# Fitting a nanobody to the charged and nonpolar surfaces of a DUF2726 protein

The site on this DUF2726 domain-containing protein posed a problem of mixed chemistry. Lysines and arginines lay near nonpolar side chains on a surface built from helices, a strand and loops. Covering nonpolar groups is generally favorable, but stripping water from a charge is costly unless a partner replaces it.

Target sequence: MNNTYNPLPQYKQMQYINTYGFYPYKERKLLTNNEYRFYYNLVQLADKYNLSVQVKMRLADIIEVDKCKITNQEYMSYFGKIKSKHIDFVLTHKYTMQMIAAIELDDKSHEKQKRIERDAFVNNALTAAGIDFIRSYNFNINSLEPILIYILRKKNIIK

Starting nanobody: EVQLVESGGGLVQAGGFLRLSCELRGSTFSNYFMAWFRQAPGKEREFVAGMDRNGGSIEFVKGRFTISRDNAKSTVYLQMSSLKPEDTAIYFCARSQFPMLTLDDDYYDYWGRGTQVTVSS

Structure prediction before any mutation:
Amino acid sequence: MNNTYNPLPQYKQMQYINTYGFYPYKERKLLTNNEYRFYYNLVQLADKYNLSVQVKMRLADIIEVDKCKITNQEYMSYFGKIKSKHIDFVLTHKYTMQMIAAIELDDKSHEKQKRIERDAFVNNALTAAGIDFIRSYNFNINSLEPILIYILRKKNIIK
Amino acid sequence: EVQLVESGGGLVQAGGFLRLSCELRGSTFSNYFMAWFRQAPGKEREFVAGMDRNGGSIEFVKGRFTISRDNAKSTVYLQMSSLKPEDTAIYFCARSQFPMLTLDDDYYDYWGRGTQVTVSS
Repeated sequence: MNNTYNPLPQYKQMQYINTYGFYPYKERKLLTNNEYRFYYNLVQLADKYNLSVQVKMRLADIIEVDKCKITNQEYMSYFGKIKSKHIDFVLTHKYTMQMIAAIELDDKSHEKQKRIERDAFVNNALTAAGIDFIRSYNFNINSLEPILIYILRKKNIIK
Repeated sequence: EVQLVESGGGLVQAGGFLRLSCELRGSTFSNYFMAWFRQAPGKEREFVAGMDRNGGSIEFVKGRFTISRDNAKSTVYLQMSSLKPEDTAIYFCARSQFPMLTLDDDYYDYWGRGTQVTVSS
């Protein structure tokens, strides 16, 4: 029997160590409390129209670089601009998975000019790709239904 | 120079109607999302109605206000009916930076000076 005990360093506790190495990872919440409250109301709205809510989608999973418009050398530059960006919510048709709209949550705080500058790339990229998008300020759900009806009519999904 | 010129405002009794017009001068009209906003005294400016280049429309004053456009005249209209005292405001015409709907007034690059609508009880 080994009669001495040498405890592992506290930051390397057993739950992080296995036969392949040290894995210091823990769960994080997908949504903040305010984001979840908005999500909850969004799901109820989406259900009225046979839509599903997707959360935290990579921008590169909903748009792509049009290789016919650029050189091979330019591709990595344009892909680099979208590869690490996420969209807060995306609405898809429940049964076909058709892309309906992108939804971004914004804060209309005192820094609105800086907000507009940071948002300009995503807005221009979605516009170029022909994807409808909605910006909701201060987690406001109340104006979303008229906008959603407008988008659904434009796409000939409702009358 | 690009200008938006509103007209058609005025004083009207409750239950009445008005037609606002907004002409875009100095630029092409047909490819832009056009909108009406309003601002009552002491309140934030709010979206009223908008119309895309294909005639798709959104009206927040459901059943009472209708937006339309005439691309040949570079003019957008707001037909207002069943007017109420709470509709009293300055009404602004605006052109979006984007061809699709936005409610955020920060993304409208041109604004008219506004036209006053006053609804008496």

The structures and binding effects described here, however plausible, were computed rather than measured. Numbering runs sequentially along each chain and follows no antibody scheme.

In the starting model, the binder's CDR2 loop and framework residue F60 lay against the target helix bearing P146, I147 and Y150. Its CDR3 loop reached across the target's strand at F133 to the helix bearing K112, R115 and I116. A script chose the mutations, applying each set to the best design so far.

## Trial 1: N31D, S57P, S96P, L101I

With N31D, S57P, S96P and L101I, predicted affinity fell sharply, and the starting design was kept. Binder L101 had rested on target I147 and Y150, and S57 had grazed Y150, while N31 in CDR1 and S96 in CDR3 had no steady partners. The variant could not be placed reliably. The prolines may have distorted their loops, although no mutation was tested alone.

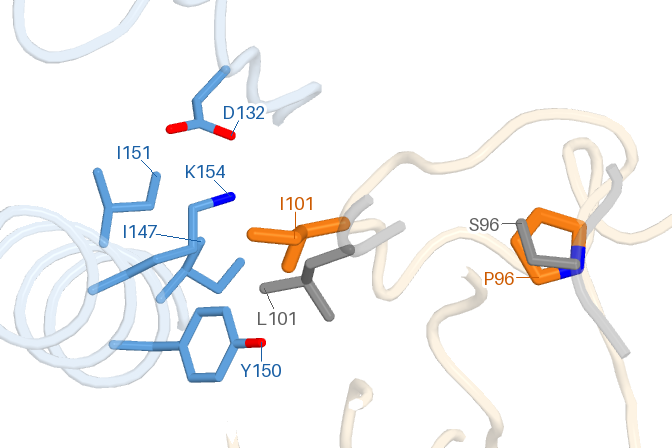
L101I and S96P with target I147, Y150 and I151, showing old side chains in gray, new ones in orange and target residues in blue. These views use one predicted model apiece and draw its polar contacts as dashes; the text counts only contacts that most of the models share.

## Trial 2: G56N, M100I, L101I

The computed consequence of G56N, M100I and L101I was roughly preserved binding, so they were not adopted. In CDR2, N56 reached target Y150 and K154, where glycine had only brushed Y150. Binder I101 kept leucine's partners. However, M100 had spanned target T127, I131, D132 and F133, whereas the shorter isoleucine met only F133, and binder F60 lost target S143. Gains and losses may have cancelled.

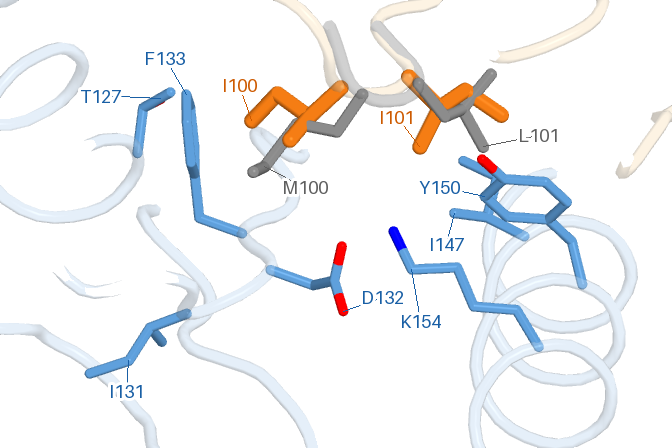
M100I and L101I with target T127, F133, I147 and Y150.

## Trial 3: G56A, M100L, L103M

With G56A, M100L and L103M, the nanobody ranked below the best design so far in predicted binding and was set aside. The changes affected a glancing contact with target Y150, the methionine lying against target F133 and its neighbors, and the leucine on target I147. All were chemically mild, and without a dependable model of the complex, the contacts did not explain the decline.

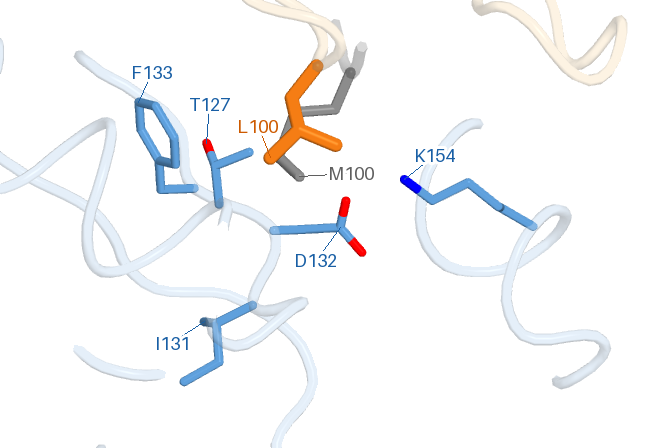
M100L with target T127, I131, D132 and F133.

## Trial 4: L101P, D106N, Y107N

Benchmarked against the best design so far, the L101P, D106N, Y107N variant ranked far lower for predicted binding and was dropped. In CDR3, D106 had formed salt bridges with target K112 and R115, which neutral asparagine cannot make. Binder Y107 had covered target I116, and L101 had covered target I147 and Y150. No clear binding geometry emerged, plausibly because charge pairing and nonpolar packing suffered together.

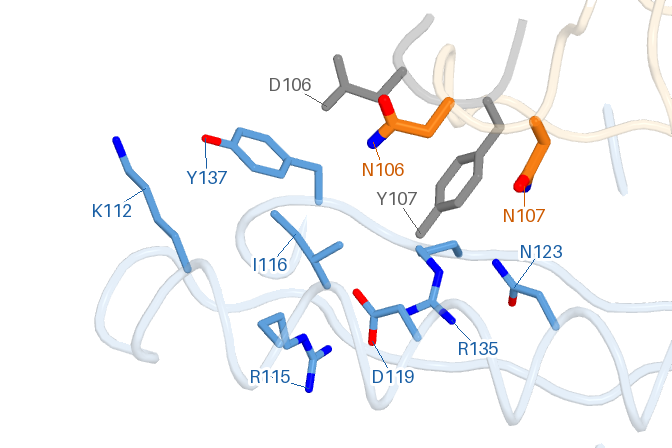
Y107N and D106N with target K112, R115 and I116.

## Trial 5: L101K, D104G, D106N

After L101K, D104G and D106N, affinity was expected to decrease steeply, and the starting design stayed. The binder gave up both aspartates that had paired with target R115, including D104, which also hydrogen-bonded to target Y137. Lysine brought a charge to the position facing target I147 and Y150. Either change could have been costly, but the new contacts were uncertain.

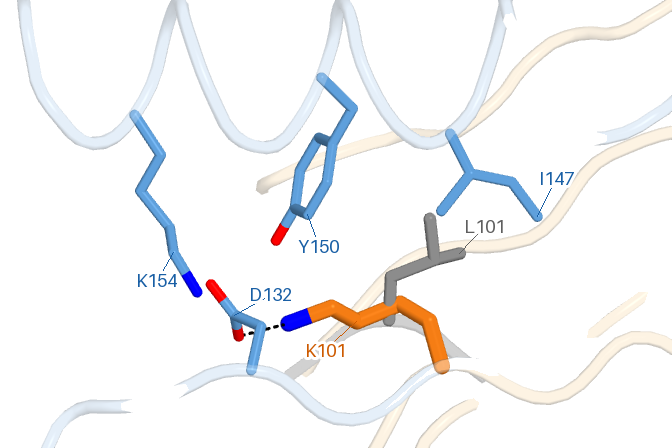
L101K with target D132, I147, Y150 and K154.

## Trial 6: D52N, S57L, F98L, D104E

The modelled consequence of D52N, S57L, F98L and D104E was greatly weakened binding, and none was kept. Binder D52 had hydrogen-bonded to target Y150, which S57 skimmed, and binder F98 had leaned on target N123. Glutamate preserved the charge that D104 offered target R115, but lengthened its reach. Precise polar geometry may have mattered, though the variant's placement was too doubtful to tell.

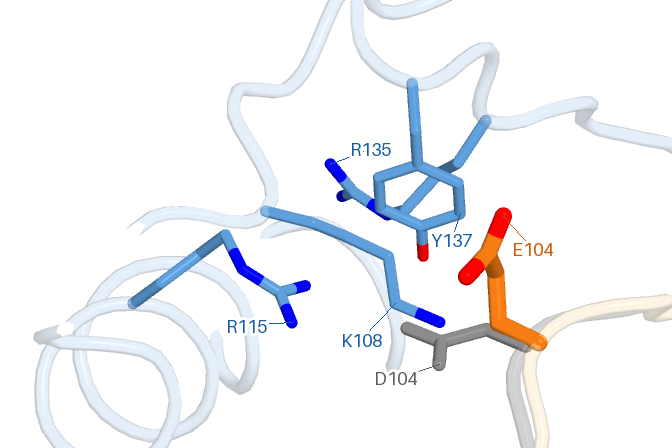
D104E, with the variant laid onto the earlier design's pose, beside target K108, R115, R135 and Y137.

## Trial 7: I58V, D104F, Y107L

Carrying I58V, D104F and Y107L, the nanobody was predicted to rank far below the best design so far and was discarded. Valine shortened a CDR2 side chain that had lain across target P146, I147 and Y150, and leucine replaced the ring on target I116. Phenylalanine could not reproduce D104's salt bridge to target R115. That loss was a reasonable suspect, but no trustworthy complex was available to support it.

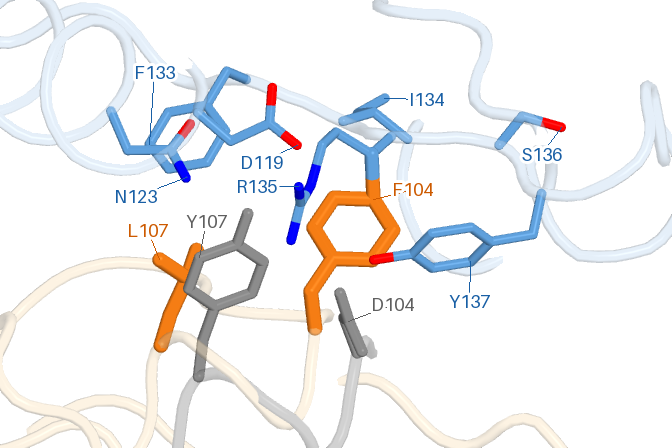
Y107L and D104F with target D119, N123, R135 and Y137.

## Trial 8: D52N, S57E, I58L, Y107L

Compared with the best design so far, the D52N, S57E, I58L, Y107L variant ranked much lower for computed binding and was not retained. Binder D52, S57 and I58 had all met target Y150, S57 only faintly, while binder Y107 had met target I116. The variant found no convincing orientation despite its intact CDR3 aspartates, suggesting that those charges alone were insufficient.

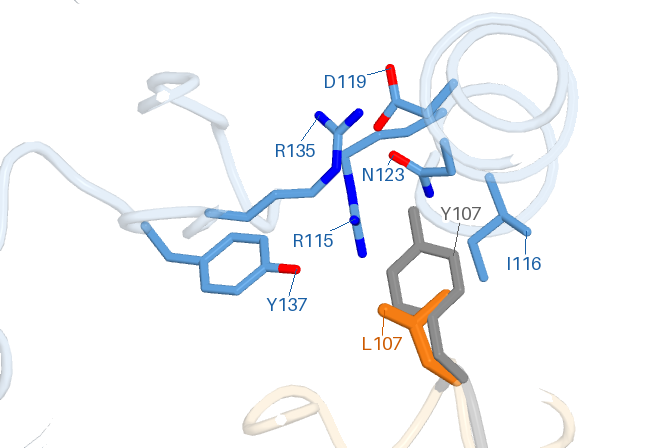
Y107L, superimposed on the earlier design's pose, with target R115, I116, D119 and R135.

## Trial 9: D52Y, L103F, D104F

With D52Y, L103F and D104F, predicted affinity dropped heavily, leaving the starting design in place. Aromatic rings replaced the binder's hydrogen-bond partner for target Y150, its leucine on target I147 and an aspartate paired with target R115. Where the rings would settle was unresolved. They may have crowded the interface while removing useful polar interactions.

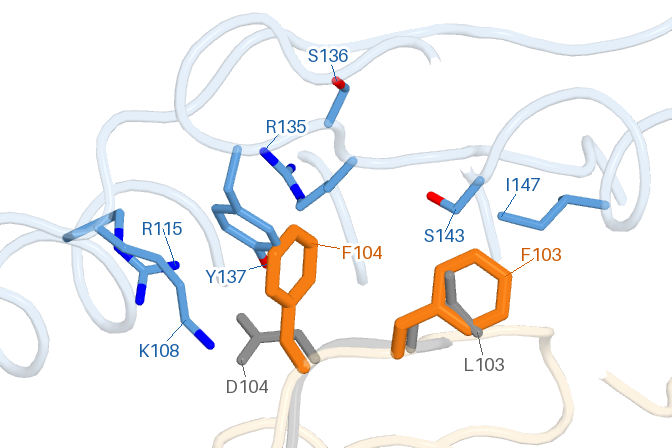
D104F and L103F, overlaid on the earlier design's pose, with target R115, Y137, S143 and I147.

## Trial 10: S57Y, F98L, P99T, M100L

The predicted consequence of S57Y, F98L, P99T and M100L was strengthened binding, and this variant became the best design so far. Where serine had grazed target Y150, the longer Y57 hydrogen-bonded to target R153.

The CDR3 contacts also shifted. Binder residue 98 moved from target N123 to A120, and residue 99 exchanged packing on target T127 for a light touch on N123. Binder L100 kept target F133 and gained N123, giving up methionine's other partners. The new hydrogen bond or the reseated loop could have supplied the gain. M100L had also appeared in the weaker variant of trial 3, so it did not ensure improvement.

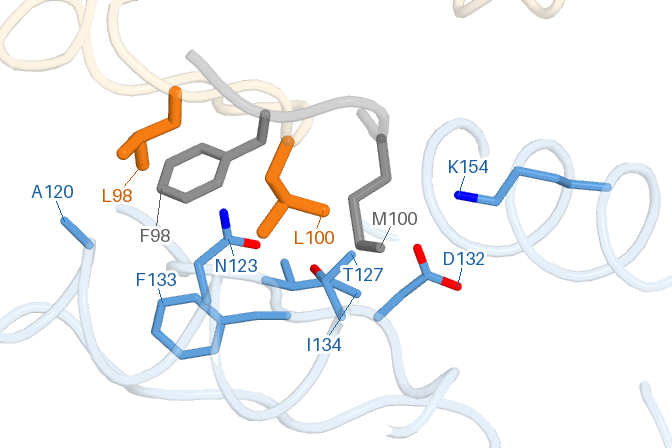
M100L and F98L with target A120, N123, T127 and F133.

## Trial 11: D52R, Y57L, L101F

With D52R, Y57L and L101F, the nanobody fell far below the trial 10 design in predicted binding and was rejected. Arginine reversed the charge of a residue hydrogen-bonded to target Y150, leucine could not keep Y57's bond to target R153, and phenylalanine enlarged another side chain resting on Y150. Repulsion from target R153 and K154 was conceivable, although the binder's position was undetermined.

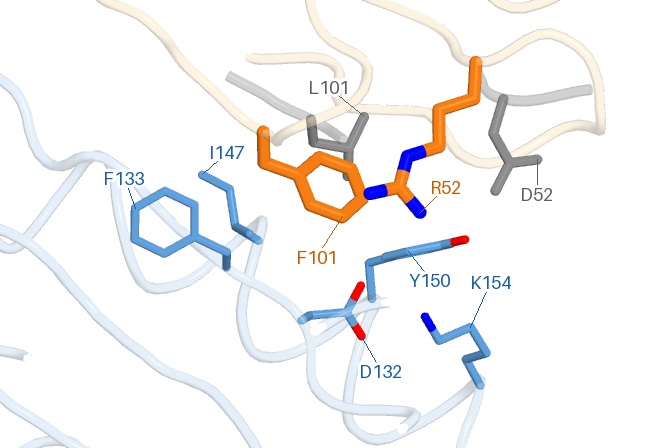
L101F and D52R with target F133, I147, Y150 and K154.

## Trial 12: D52N, L101M, D104L

Set against the best design so far, the D52N, L101M, D104L variant ranked far lower for modelled binding and was not carried forward. Binder D52 and L101 had both contacted target Y150, and D104 had paired with target R115. No reliable arrangement was found. Losing the salt bridge probably hurt, but replacements of D104 had always come with other mutations.

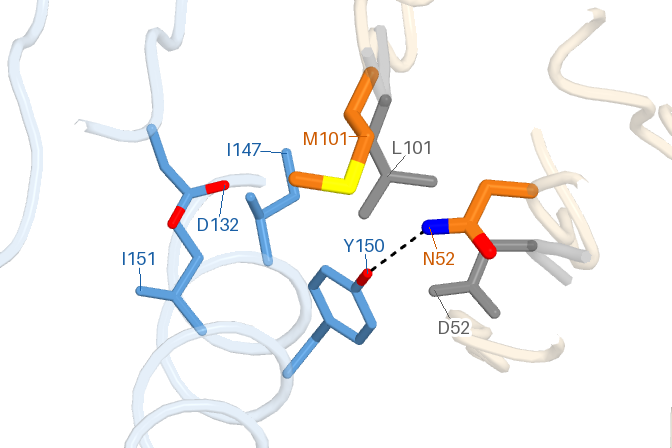
L101M and D52N with target D132, I147, Y150 and I151.

## Trial 13: G56N, L101I, L103I

Following G56N, L101I and L103I, affinity was predicted to increase, and all three were adopted. As in trial 2, binder N56 lay against target Y150 and K154, providing surface that glycine lacked. Binder I101 and I103 kept the leucines' respective partners, target Y150 and I147. Elsewhere, binder D106 gained a salt bridge to target K108, while L100 lost target F133.

Isoleucine branches closer to the backbone than leucine and may have adjusted the loop. G56N and L101I had brought no net gain alongside M100I in trial 2, so their value seemed to depend on the accompanying changes.

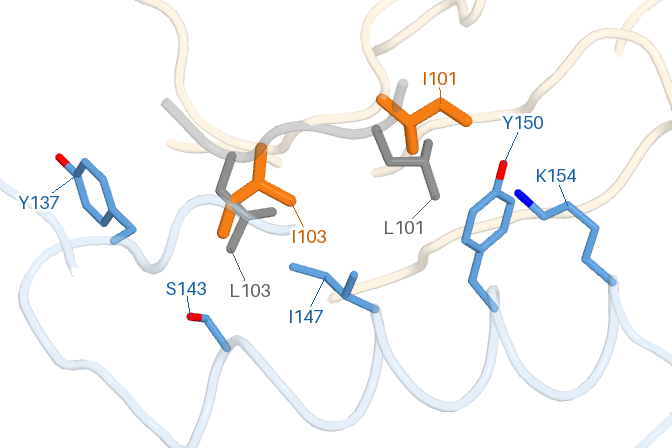
L101I and L103I with target Y137, S143, I147 and Y150.

## Trial 14: N56R, Y57S, I58L

The computed consequence of N56R, Y57S and I58L was much weaker binding, so the trial 13 design stood. Binder R56 still met target Y150 and K154, and L58 still covered target P146, I147 and Y150. Serine, however, lost the hydrogen bond to target R153 and merely brushed Y150. That loss, a positive charge beside target K154 or a poorer fit of leucine could each have contributed.

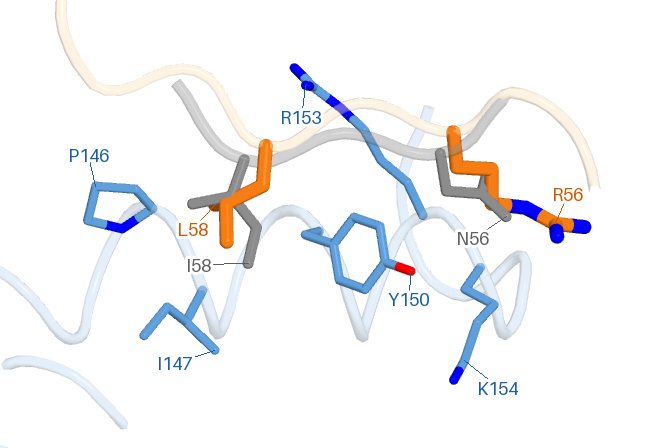
I58L and N56R with target P146, I147, Y150, R153 and K154.

## Trial 15: N54D, S96K, Q97V

With N54D, S96K and Q97V, the nanobody ranked above the best design so far in predicted binding and replaced it. Of the old residues, only Q97 had even grazed the target, at I116, and none of the new ones made steady contact. Yet binder L100 regained target F133 and formed a backbone hydrogen bond to target N123, while I101 reached target D132. The benefit was probably indirect, perhaps through the shape of CDR3 or a longer-range attraction between D54 in CDR2 and the target's basic residues.

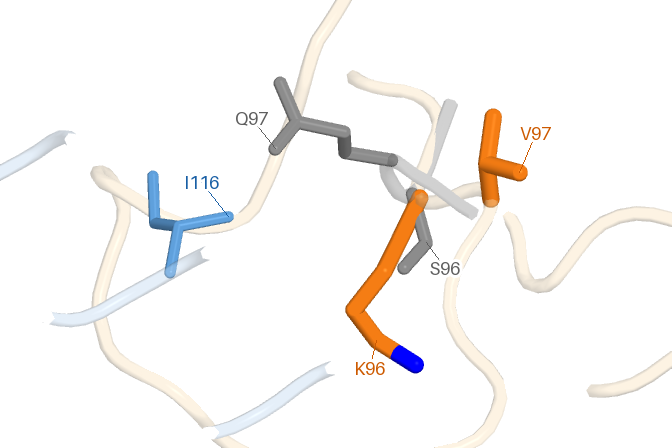
Q97V and S96K with target I116.

## What the target favored

The trial 15 design was the best overall, with a confidently modelled interface and far better predicted binding than the start. It combined the mutations of trials 10, 13 and 15.

Final nanobody: EVQLVESGGGLVQAGGFLRLSCELRGSTFSNYFMAWFRQAPGKEREFVAGMDRDGNYIEFVKGRFTISRDNAKSTVYLQMSSLKPEDTAIYFCARKVLTLITIDDDYYDYWGRGTQVTVSS

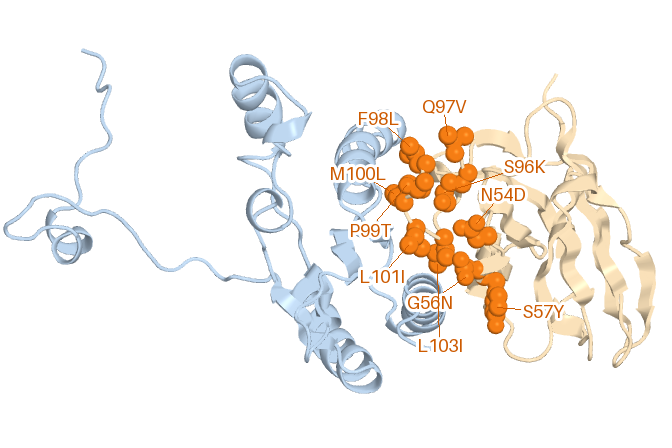
The whole final complex, with the target pale blue, the binder pale orange and side chains that differ from the start as orange spheres.

At the target's basic patch, the predictions favored short acidic side chains. Binder D104 and D106 paired with target K108 and R115, and D105 also paired with K108. Beside them, binder Y107 offered both a ring and a hydroxyl, covering target I116 and R135 and hydrogen-bonding to D119.

In the middle of the site, they favored medium-sized aliphatic residues interspersed with threonines. Binder L98 met target A120, L100 met F133, and T99 hydrogen-bonded to target N123. Binder I101 nestled against target D132, I134, Y150 and I151 and made backbone-to-backbone hydrogen bonds with F133 and R135, while binder T102 also bonded to the R135 backbone.

Around target Y150, they favored packing from binder F33, N56 and I58, with F60 on nearby target S143 and P146. Hydrogen bonds from binder D52 to target Y150 and from binder Y57 to target R153 completed this side.

The predictions disfavored variants that replaced binder D52, I58, D104, D106 or Y107, even conservatively, as well as those that introduced loop prolines, put a charge at 101, or placed aromatic rings at 101 or 103. Because mutations always came in groups, these preferences applied more firmly to combinations than to any single residue.